The surface that the binder covers on the preprotein translocase subunit SecB, from Mycoplasmatota, consists of an exposed strand, the loops around it and a few helical residues nearby. The binder is a 90-residue minibinder whose first strand pairs with that target strand. Each effect described here reflects how a predicted interface is rated, so structures and outcomes alike are computed, not measured.

The target sequence is: MEQKQNIQIRLLGYTVDKISFIANKSFDFKANPKIKMTPKFDREITKIDEQTFIMSLSISFDHPENNIPFFMDVQVSGKFIFTDWETDKFYRIAKSHATSVLYPYVRALVTTVTANANVPPYILPIMNSNILFKDKATR

The binder starts as: GRWTLRERSYLFQIPKRKSDDPEDAFILVRSENEDEDDEDGDVDVRYRVIDARTGRVYDGFNDRLIAVAETFDPYDDDQQEEIVRLALAQ

In silico complex, binder last:
Amino acid sequence: MEQKQNIQIRLLGYTVDKISFIANKSFDFKANPKIKMTPKFDREITKIDEQTFIMSLSISFDHPENNIPFFMDVQVSGKFIFTDWETDKFYRIAKSHATSVLYPYVRALVTTVTANANVPPYILPIMNSNILFKDKATR
Amino acid sequence: GRWTLRERSYLFQIPKRKSDDPEDAFILVRSENEDEDDEDGDVDVRYRVIDARTGRVYDGFNDRLIAVAETFDPYDDDQQEEIVRLALAQ
Repeated sequence: MEQKQNIQIRLLGYTVDKISFIANKSFDFKANPKIKMTPKFDREITKIDEQTFIMSLSISFDHPENNIPFFMDVQVSGKFIFTDWETDKFYRIAKSHATSVLYPYVRALVTTVTANANVPPYILPIMNSNILFKDKATR
Repeated sequence: GRWTLRERSYLFQIPKRKSDDPEDAFILVRSENEDEDDEDGDVDVRYRVIDARTGRVYDGFNDRLIAVAETFDPYDDDQQEEIVRLALAQ
């Protein structure tokens, strides 16, 4: 029986690079019963060598008009082993996998910080995190 | 070789009704990527709507819904209600 060869991606370790939270003390909760939040996600992928890359996944709550109850920035980076750099298809699989590995950490940090900050907690959805970023192979 | 790629998106949760249940929502995603095949380096923008409960994805095949989503304004409650109405009608 022939074993199926898998693309081997493994998280070597991760770092919480940044947690920043600033309460908006001028926010009027009574005047704003519906809180409008449009967080921004950034993903940065750096290939280090033929076997490793680093992915950083961050979320920012930043609103120019300051009509939100807090400002927050969370960034997590992971170092990954990836052993099959031969095609764009394998590369794209590694990006999607690394994102799904890091997204729950970001989600947990956003939940924990907002739940402990005496603001309405912001809960990121449980979802397939590869839909956050455009993929040429996805239509 | 060593290289770096950067990608960005925006997320907004639109409640289907007055509810704190995060699954009782549509998720609007606006993705911004540089098209690697585009020598001009233009930012390619894509909108998707996702039903948080079912995971159903609405994209370019849902022309009316996506057309409204492309003009999304987080401070326009009527627009958000229209997105919900169109998504539920699919």

At the outset, binder residues 3 to 11 run alongside target residues 39 to 47. The binder's second and third strands lie against the target stretch from P125 to R139, and its Y75 loop reaches target K36 and H63. Every replacement is made in the binder, and each mutant is compared with the parent sequence, meaning the best design so far.

What does R48H, in the binder's third strand, do? It is predicted to be tolerated, and the parent sequence stays. Histidine keeps the arginine's hydrogen bond to the backbone of target I131, while its packing moves from I131 to target K134. In this pose, a shorter polar side chain seems able to do the same job.

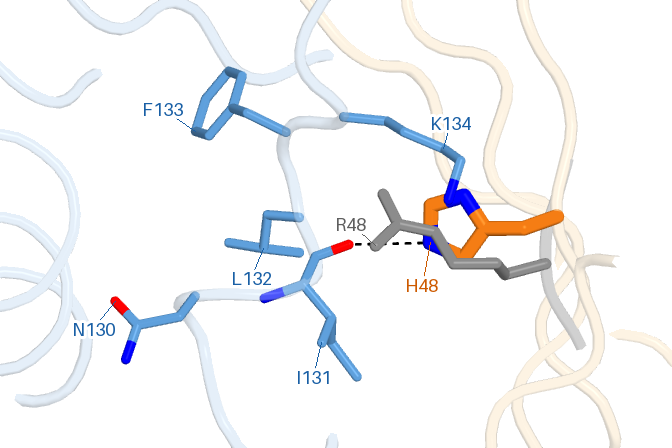
R48H beside target I131 and K134, with the old side chain in gray, the new one in orange and target residues in blue. In every panel, a dashed line is a polar contact in that particular model; some don't hold up in repeat predictions, and the text doesn't count them.

How does a mutant with Q13M, in a loop, and I27V, in the second strand, compare? It scores level with the parent sequence and is not kept. Methionine gives up the glutamine's hydrogen bonds to target Y122 and the backbone of I123, and the shorter valine no longer reaches target P125. These contacts appear dispensable, although small gains elsewhere may offset their loss.

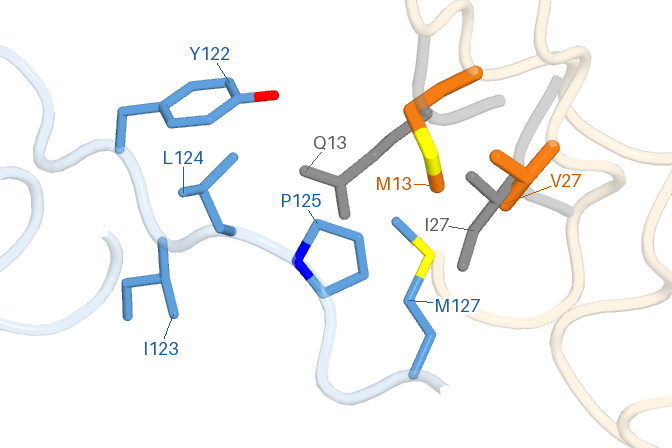
Q13M and I27V with target Y122, I123 and P125.

What follows from S9A in the first strand? This mutant scores far above the starting design and becomes the parent sequence. Alanine keeps the backbone pairing with target F41, but exchanges the serine's hydrogen bond to the backbone of target L132 for packing against target F133. The pose shifts, bringing binder I27 against target I131 and L132, and binder V29 against F133. Meanwhile, binder T4 loses its hydrogen bond to target T46, and binder E7 its salt bridge to target K95. A plausible reading is that removing the hydroxyl lets the hydrophobic faces settle together, which outweighs the polar contacts given up.

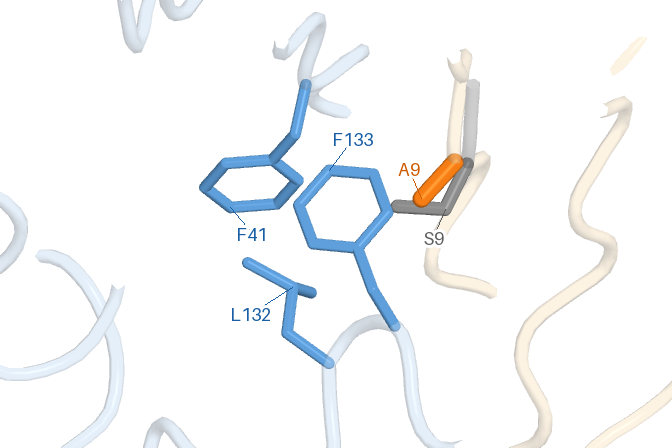
S9A among target F41, L132 and F133.

Where does the pairing of L11M, in the first strand, with I66T, in the first helix, lead? The combination is predicted to be damaging and is set aside. Leucine rests against target P39, F41 and P125, whereas methionine only grazes target T38 and P39. Position 66 makes no lasting contact with the target in either form. Binder P74 and Y75 also lose packing on target T38 and K36, respectively, and this mutant alone cannot show which replacement is responsible.

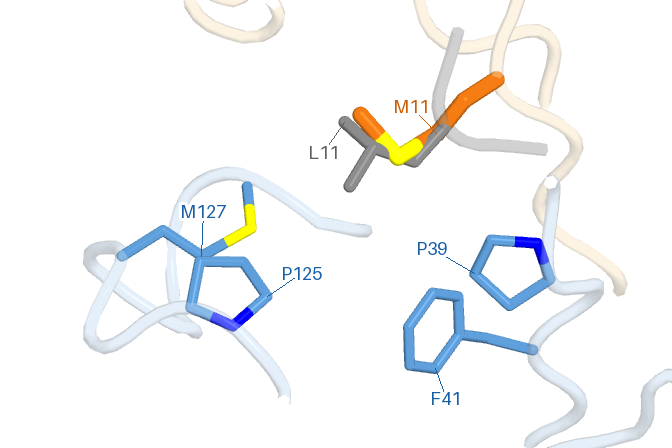
L11M with target P39, F41, P125 and M127.

What if L11M comes with the loop replacement S19G? The pair is predicted to be tolerated, with no gain over the parent sequence. This time methionine leaves the leucine's partners for target M127, and binder P22 comes to rest on target P125 and M127. Neither serine nor glycine at 19 engages the target. Methionine can therefore be accommodated, which turns suspicion toward I66T in the previous mutant.

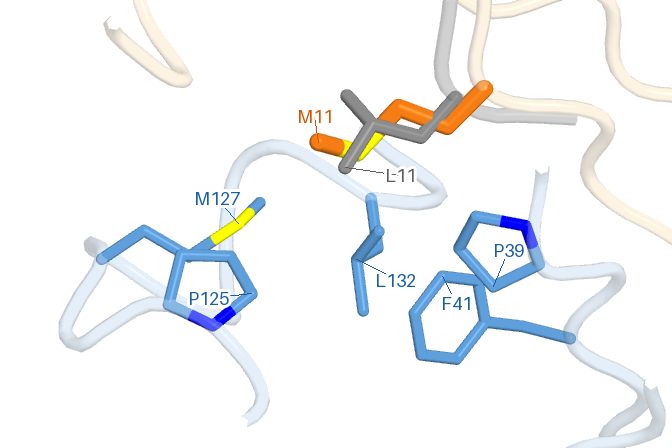
L11M with target F41, P125, M127 and L132.

And what does I66T do alone? The mutant scores far below the parent sequence. Neither side chain holds a contact with the target, so direct interactions do not explain the drop. Binder P74 again comes off target T38, and binder Y75 loses its packing on target K36 and its hydrogen bond to the T38 backbone. Threonine is smaller and more polar than isoleucine and may disturb the binder's own packing, which helps position that loop.

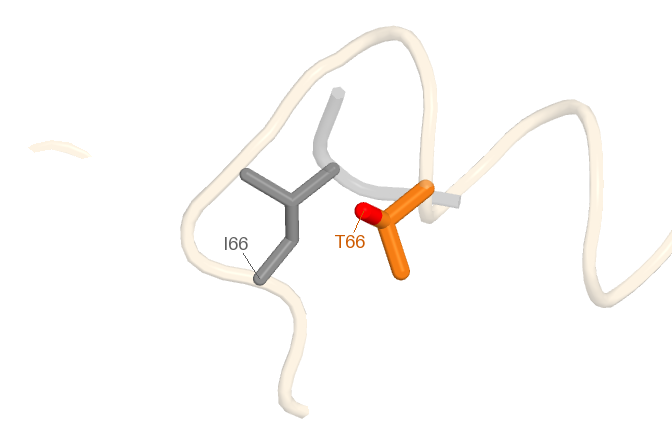
I66T, with no target residue close enough to be drawn.

How do R48Q and I50G fare together in the third strand? They are predicted to be damaging. In the parent's shifted pose, binder R48 forms a salt bridge with target D135 and hydrogen bonds to the backbone of target F133 and K134, while binder I50 lies against those last two residues. Glutamine merely brushes K134, and glycine has no side chain to offer. Binder V57 and D59 also let go of target K136. The hold on this loop loosens, though the cost cannot be divided between the replacements.

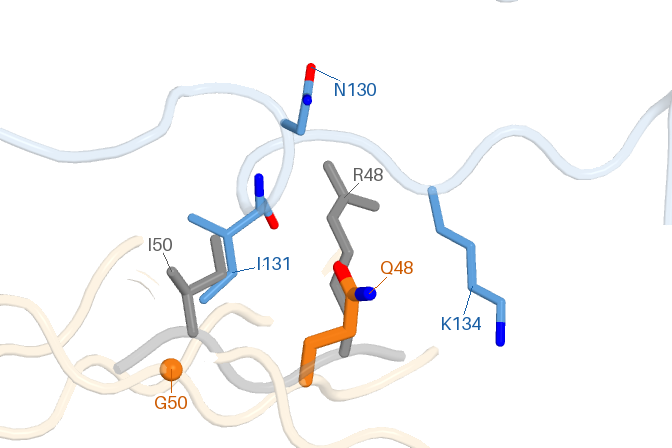
R48Q and I50G near target N130, I131 and K134, with the old binder laid onto the new pose.

What is the effect of L11V combined with the loop replacement Y75Q? The mutant scores about the same as the parent sequence, which is retained. Valine still touches target F41 and forms a backbone hydrogen bond with target P39. Tyrosine spreads over target K36, T38, H63, P64 and I68, while glutamine manages only a hydrogen bond to T38 and packing on H63. The aromatic ring's broad footprint is apparently not essential, at least in this combination.

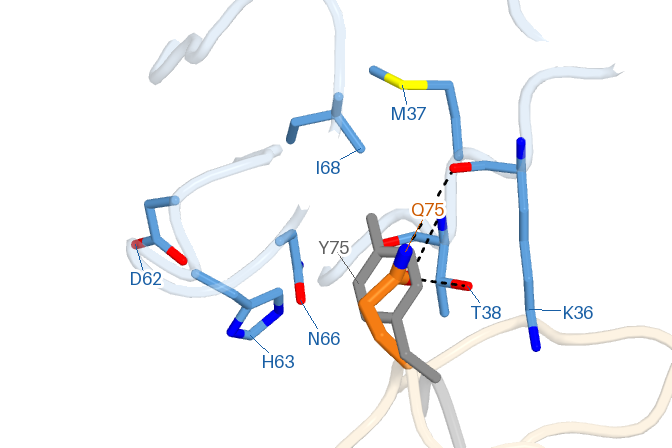
Y75Q with target K36, T38, D62, H63 and I68.

What happens with E7R, in the middle of the first strand? The replacement is predicted to be severely damaging. Glutamate forms a salt bridge with target R43. Arginine preserves the backbone pairing and the packing on target F133, but puts a positive charge beside R43, and binder V29 and R48 each lose a contact with F133. Turning attraction into repulsion is the likely cause.

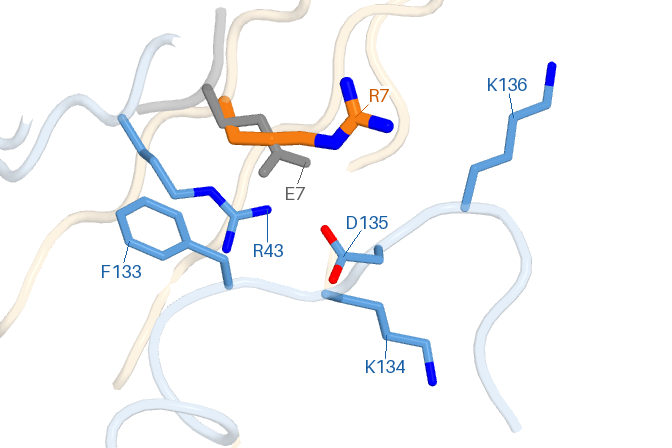
E7R with target R43, F133 and D135.

How does a mutant carrying Y10R, in the first strand, and D59E, in a loop, rank? It scores far below the parent sequence. Tyrosine lies along target K40, and arginine does so too, but with a like charge. At 59, the salt bridge moves from target K136 to K134. The T4 and E7 bonds of the starting design return, while binder I27 and V29 lose the packing gained with S9A. Repulsion from K40 may contribute, but either replacement could drive this reversal.

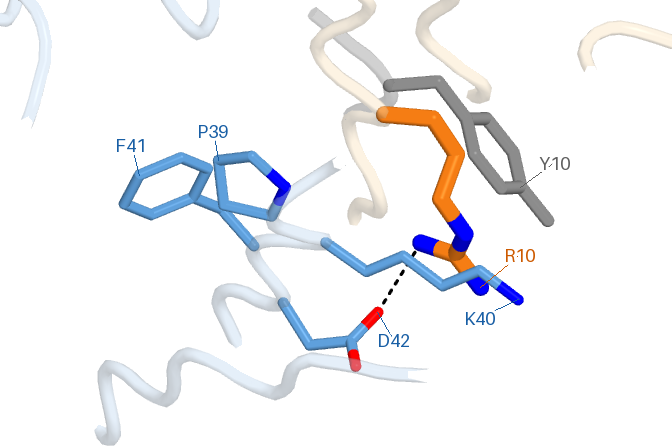
Y10R with target P39, K40, F41 and D42.

What comes of A9S together with R48F? The predicted damage is large. Serine restores the hydrogen bond to the backbone of target L132. Phenylalanine lies against target I131 and K134, but cannot supply the arginine's salt bridge or hydrogen bonds. The pose shifts, and binder I27 and V29 again leave the hydrophobic patch at target I131 to F133. This fits an undoing of the S9A gain, although R48F may add to the loss.

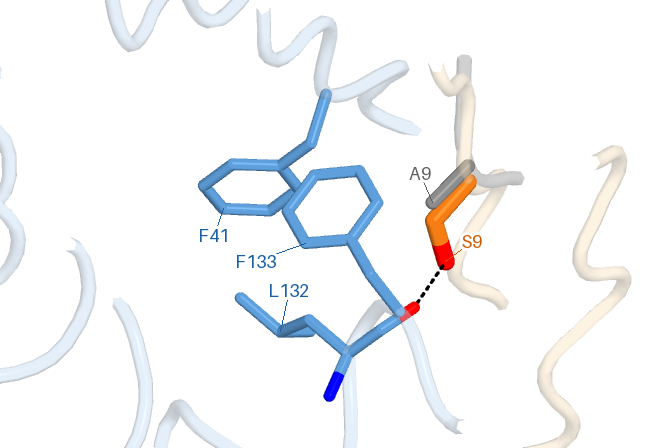
A9S among target F41, L132 and F133.

How does the binder respond to R48V with Y75D? This mutant scores below the parent sequence. Valine is short and uncharged, so it makes only glancing contact with target K134 and no salt bridge to D135. Aspartate reduces the tyrosine's many contacts to a hydrogen bond with target T38. Since glutamine at 75 is tolerated alongside L11V, position 48 is the likelier source, though the added negative charge could also matter.

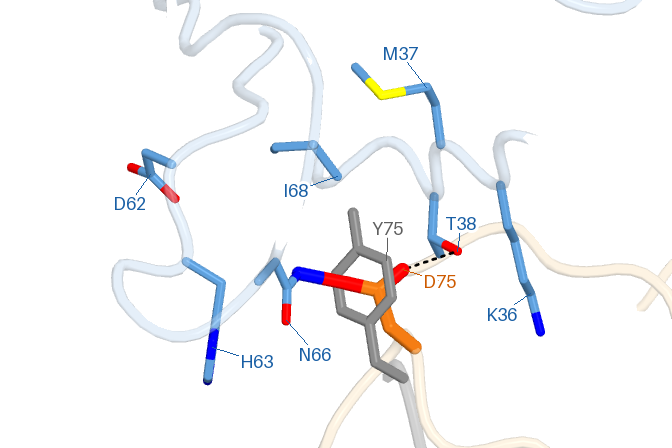
Y75D with target K36, T38, D62 and H63.

What do N33F, in the second strand, and D78A, in the second helix, bring? Together they are predicted to be advantageous, and this mutant, which retains S9A, becomes the parent sequence. Neither position stays in contact with the target before or after, so contacts do not account for the gain. Alanine generally suits a helix better than aspartate, and phenylalanine suits a strand better than asparagine. A steadier binder fold is thus one possibility, but neither replacement can be credited separately.

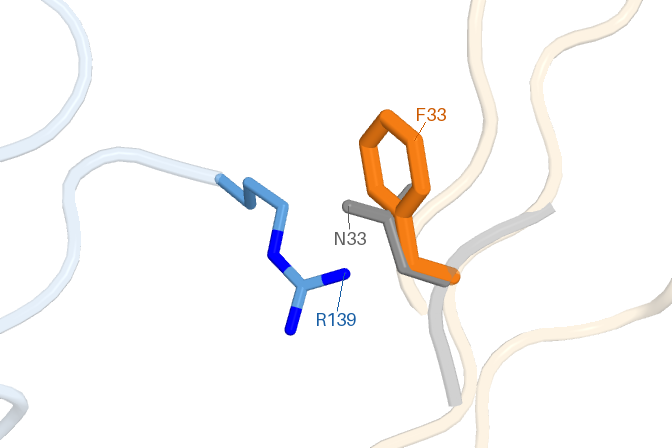
N33F with target R139.

What does L11M do by itself in this background? It is predicted to be tolerated but is not carried forward. The leucine's packing on target F41 and P125 gives way to light contact with target T38 and P39, and binder I50 picks up target I131. With valine also accepted earlier, position 11 seems to have room for several hydrophobic shapes.

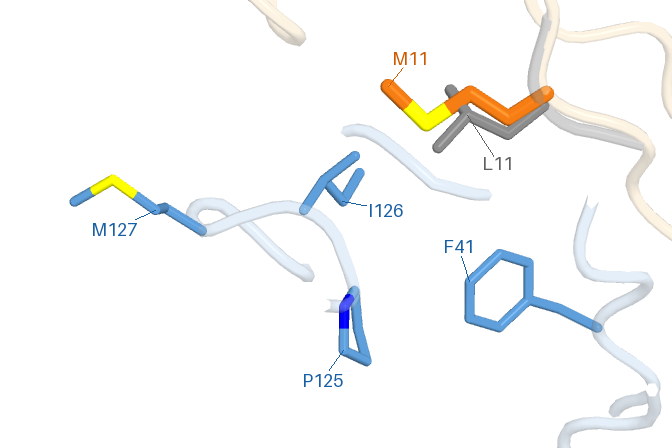
L11M with target F41, P125 and M127.

Where does a mutant with R2N, near the amino terminus, and Y10K stand? It scores far below the parent sequence. Position 2 only skims target K47 as either residue. Lysine at 10 still lies on target K40 and adds target T38, yet binder I27 slips off target I131 and L132, and the starting design's T4 and E7 bonds reappear. The resemblance to the Y10R mutant points toward position 10, without excluding R2N.

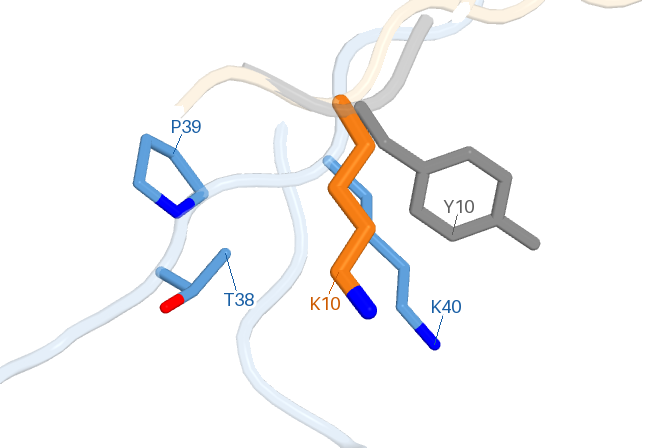
Y10K with target T38, P39 and K40.

What is the result of F33N plus R48V? The pair is predicted to be damaging. Position 33 remains clear of the target, while valine forfeits the arginine's backbone hydrogen bonds to target F133 and K134 and its salt bridge to D135. Binder R46 takes over a salt bridge to D135, evidently without making up the difference. Because F33N also reverses part of the previous gain, both replacements are suspects.

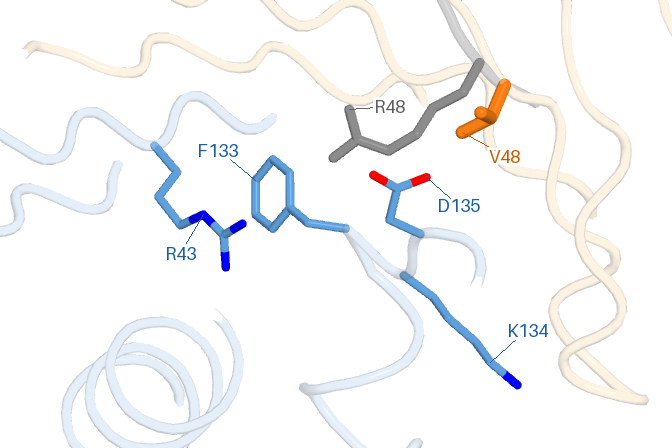
R48V with target R43, F133, K134 and D135.

How do R8N and Y10Q, both in the first strand, perform? They score far below the parent sequence. Asparagine removes a like charge near target K40, but also the salt bridge to target D42. Glutamine stays on K40 and adds a hydrogen bond to the backbone of target T38, and binder I27 once more leaves target I131 and L132. As glutamine is neutral, repulsion cannot explain every mutant at position 10. Loss of the aromatic ring is their common feature, though each has a second replacement.

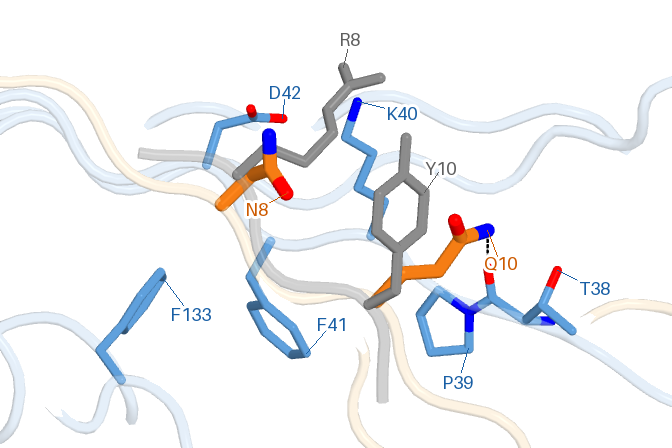
R8N and Y10Q with target T38, K40 and D42.

What do I27F and R48N do together? They are predicted to be damaging, and the parent sequence stands. The pose shifts, with phenylalanine resting on target P125 instead of the isoleucine's partners, I131 and L132. Asparagine scarcely reaches target K134, and binder I50 and G55 lose their contacts with that loop. The bulkier ring may fit the hydrophobic patch poorly, but the loss of R48 could equally explain the result.

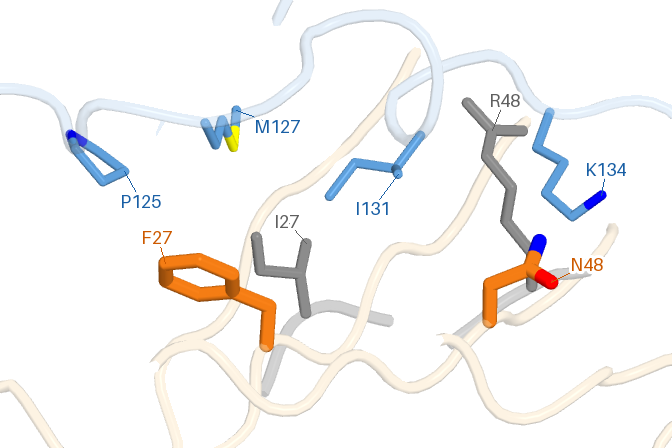
I27F and R48N with target P125, M127, I131 and K134, the old binder laid onto the new pose.

The best design overall carries S9A, N33F and D78A. It scores far above the starting design, and its interface is predicted with confidence.

Its sequence is: GRWTLRERAYLFQIPKRKSDDPEDAFILVRSEFEDEDDEDGDVDVRYRVIDARTGRVYDGFNDRLIAVAETFDPYDDAQQEEIVRLALAQ

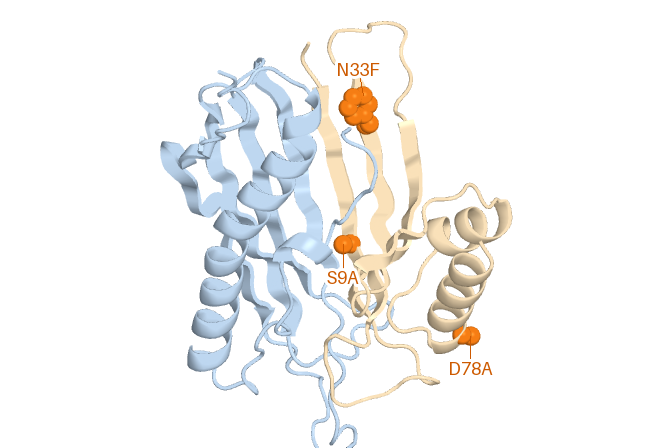
The whole final complex, with the target in pale blue, the binder in pale orange and the side chains that differ from the start as orange spheres.

For this target, the predictions favor a binder strand paired along target F41 to K47, together with hydrophobic packing on target I131, L132 and F133. The clearest preferences are for small, nonpolar alanine over serine at binder position 9, next to target F133, and for glutamate over arginine at 7, facing target R43. Binder I66 is also favored over threonine, despite lying away from the interface.

With less certainty, because the evidence comes from paired replacements, the predictions favor aromatic Y10 along target K40, R8 opposite target D42, and aliphatic I27 and I50 on the hydrophobic patch. In the pose that A9 brings, they favor the long, positive R48 reaching target D135 and the neighboring backbone. F33 and A78 are favored as a pair, while positions 11, 13 and 75 allow some variation. The changes to avoid are a positive charge at 7, a hydroxyl at 9, a polar replacement at 66 and, probably, loss of the ring at 10 or of the arginine at 48.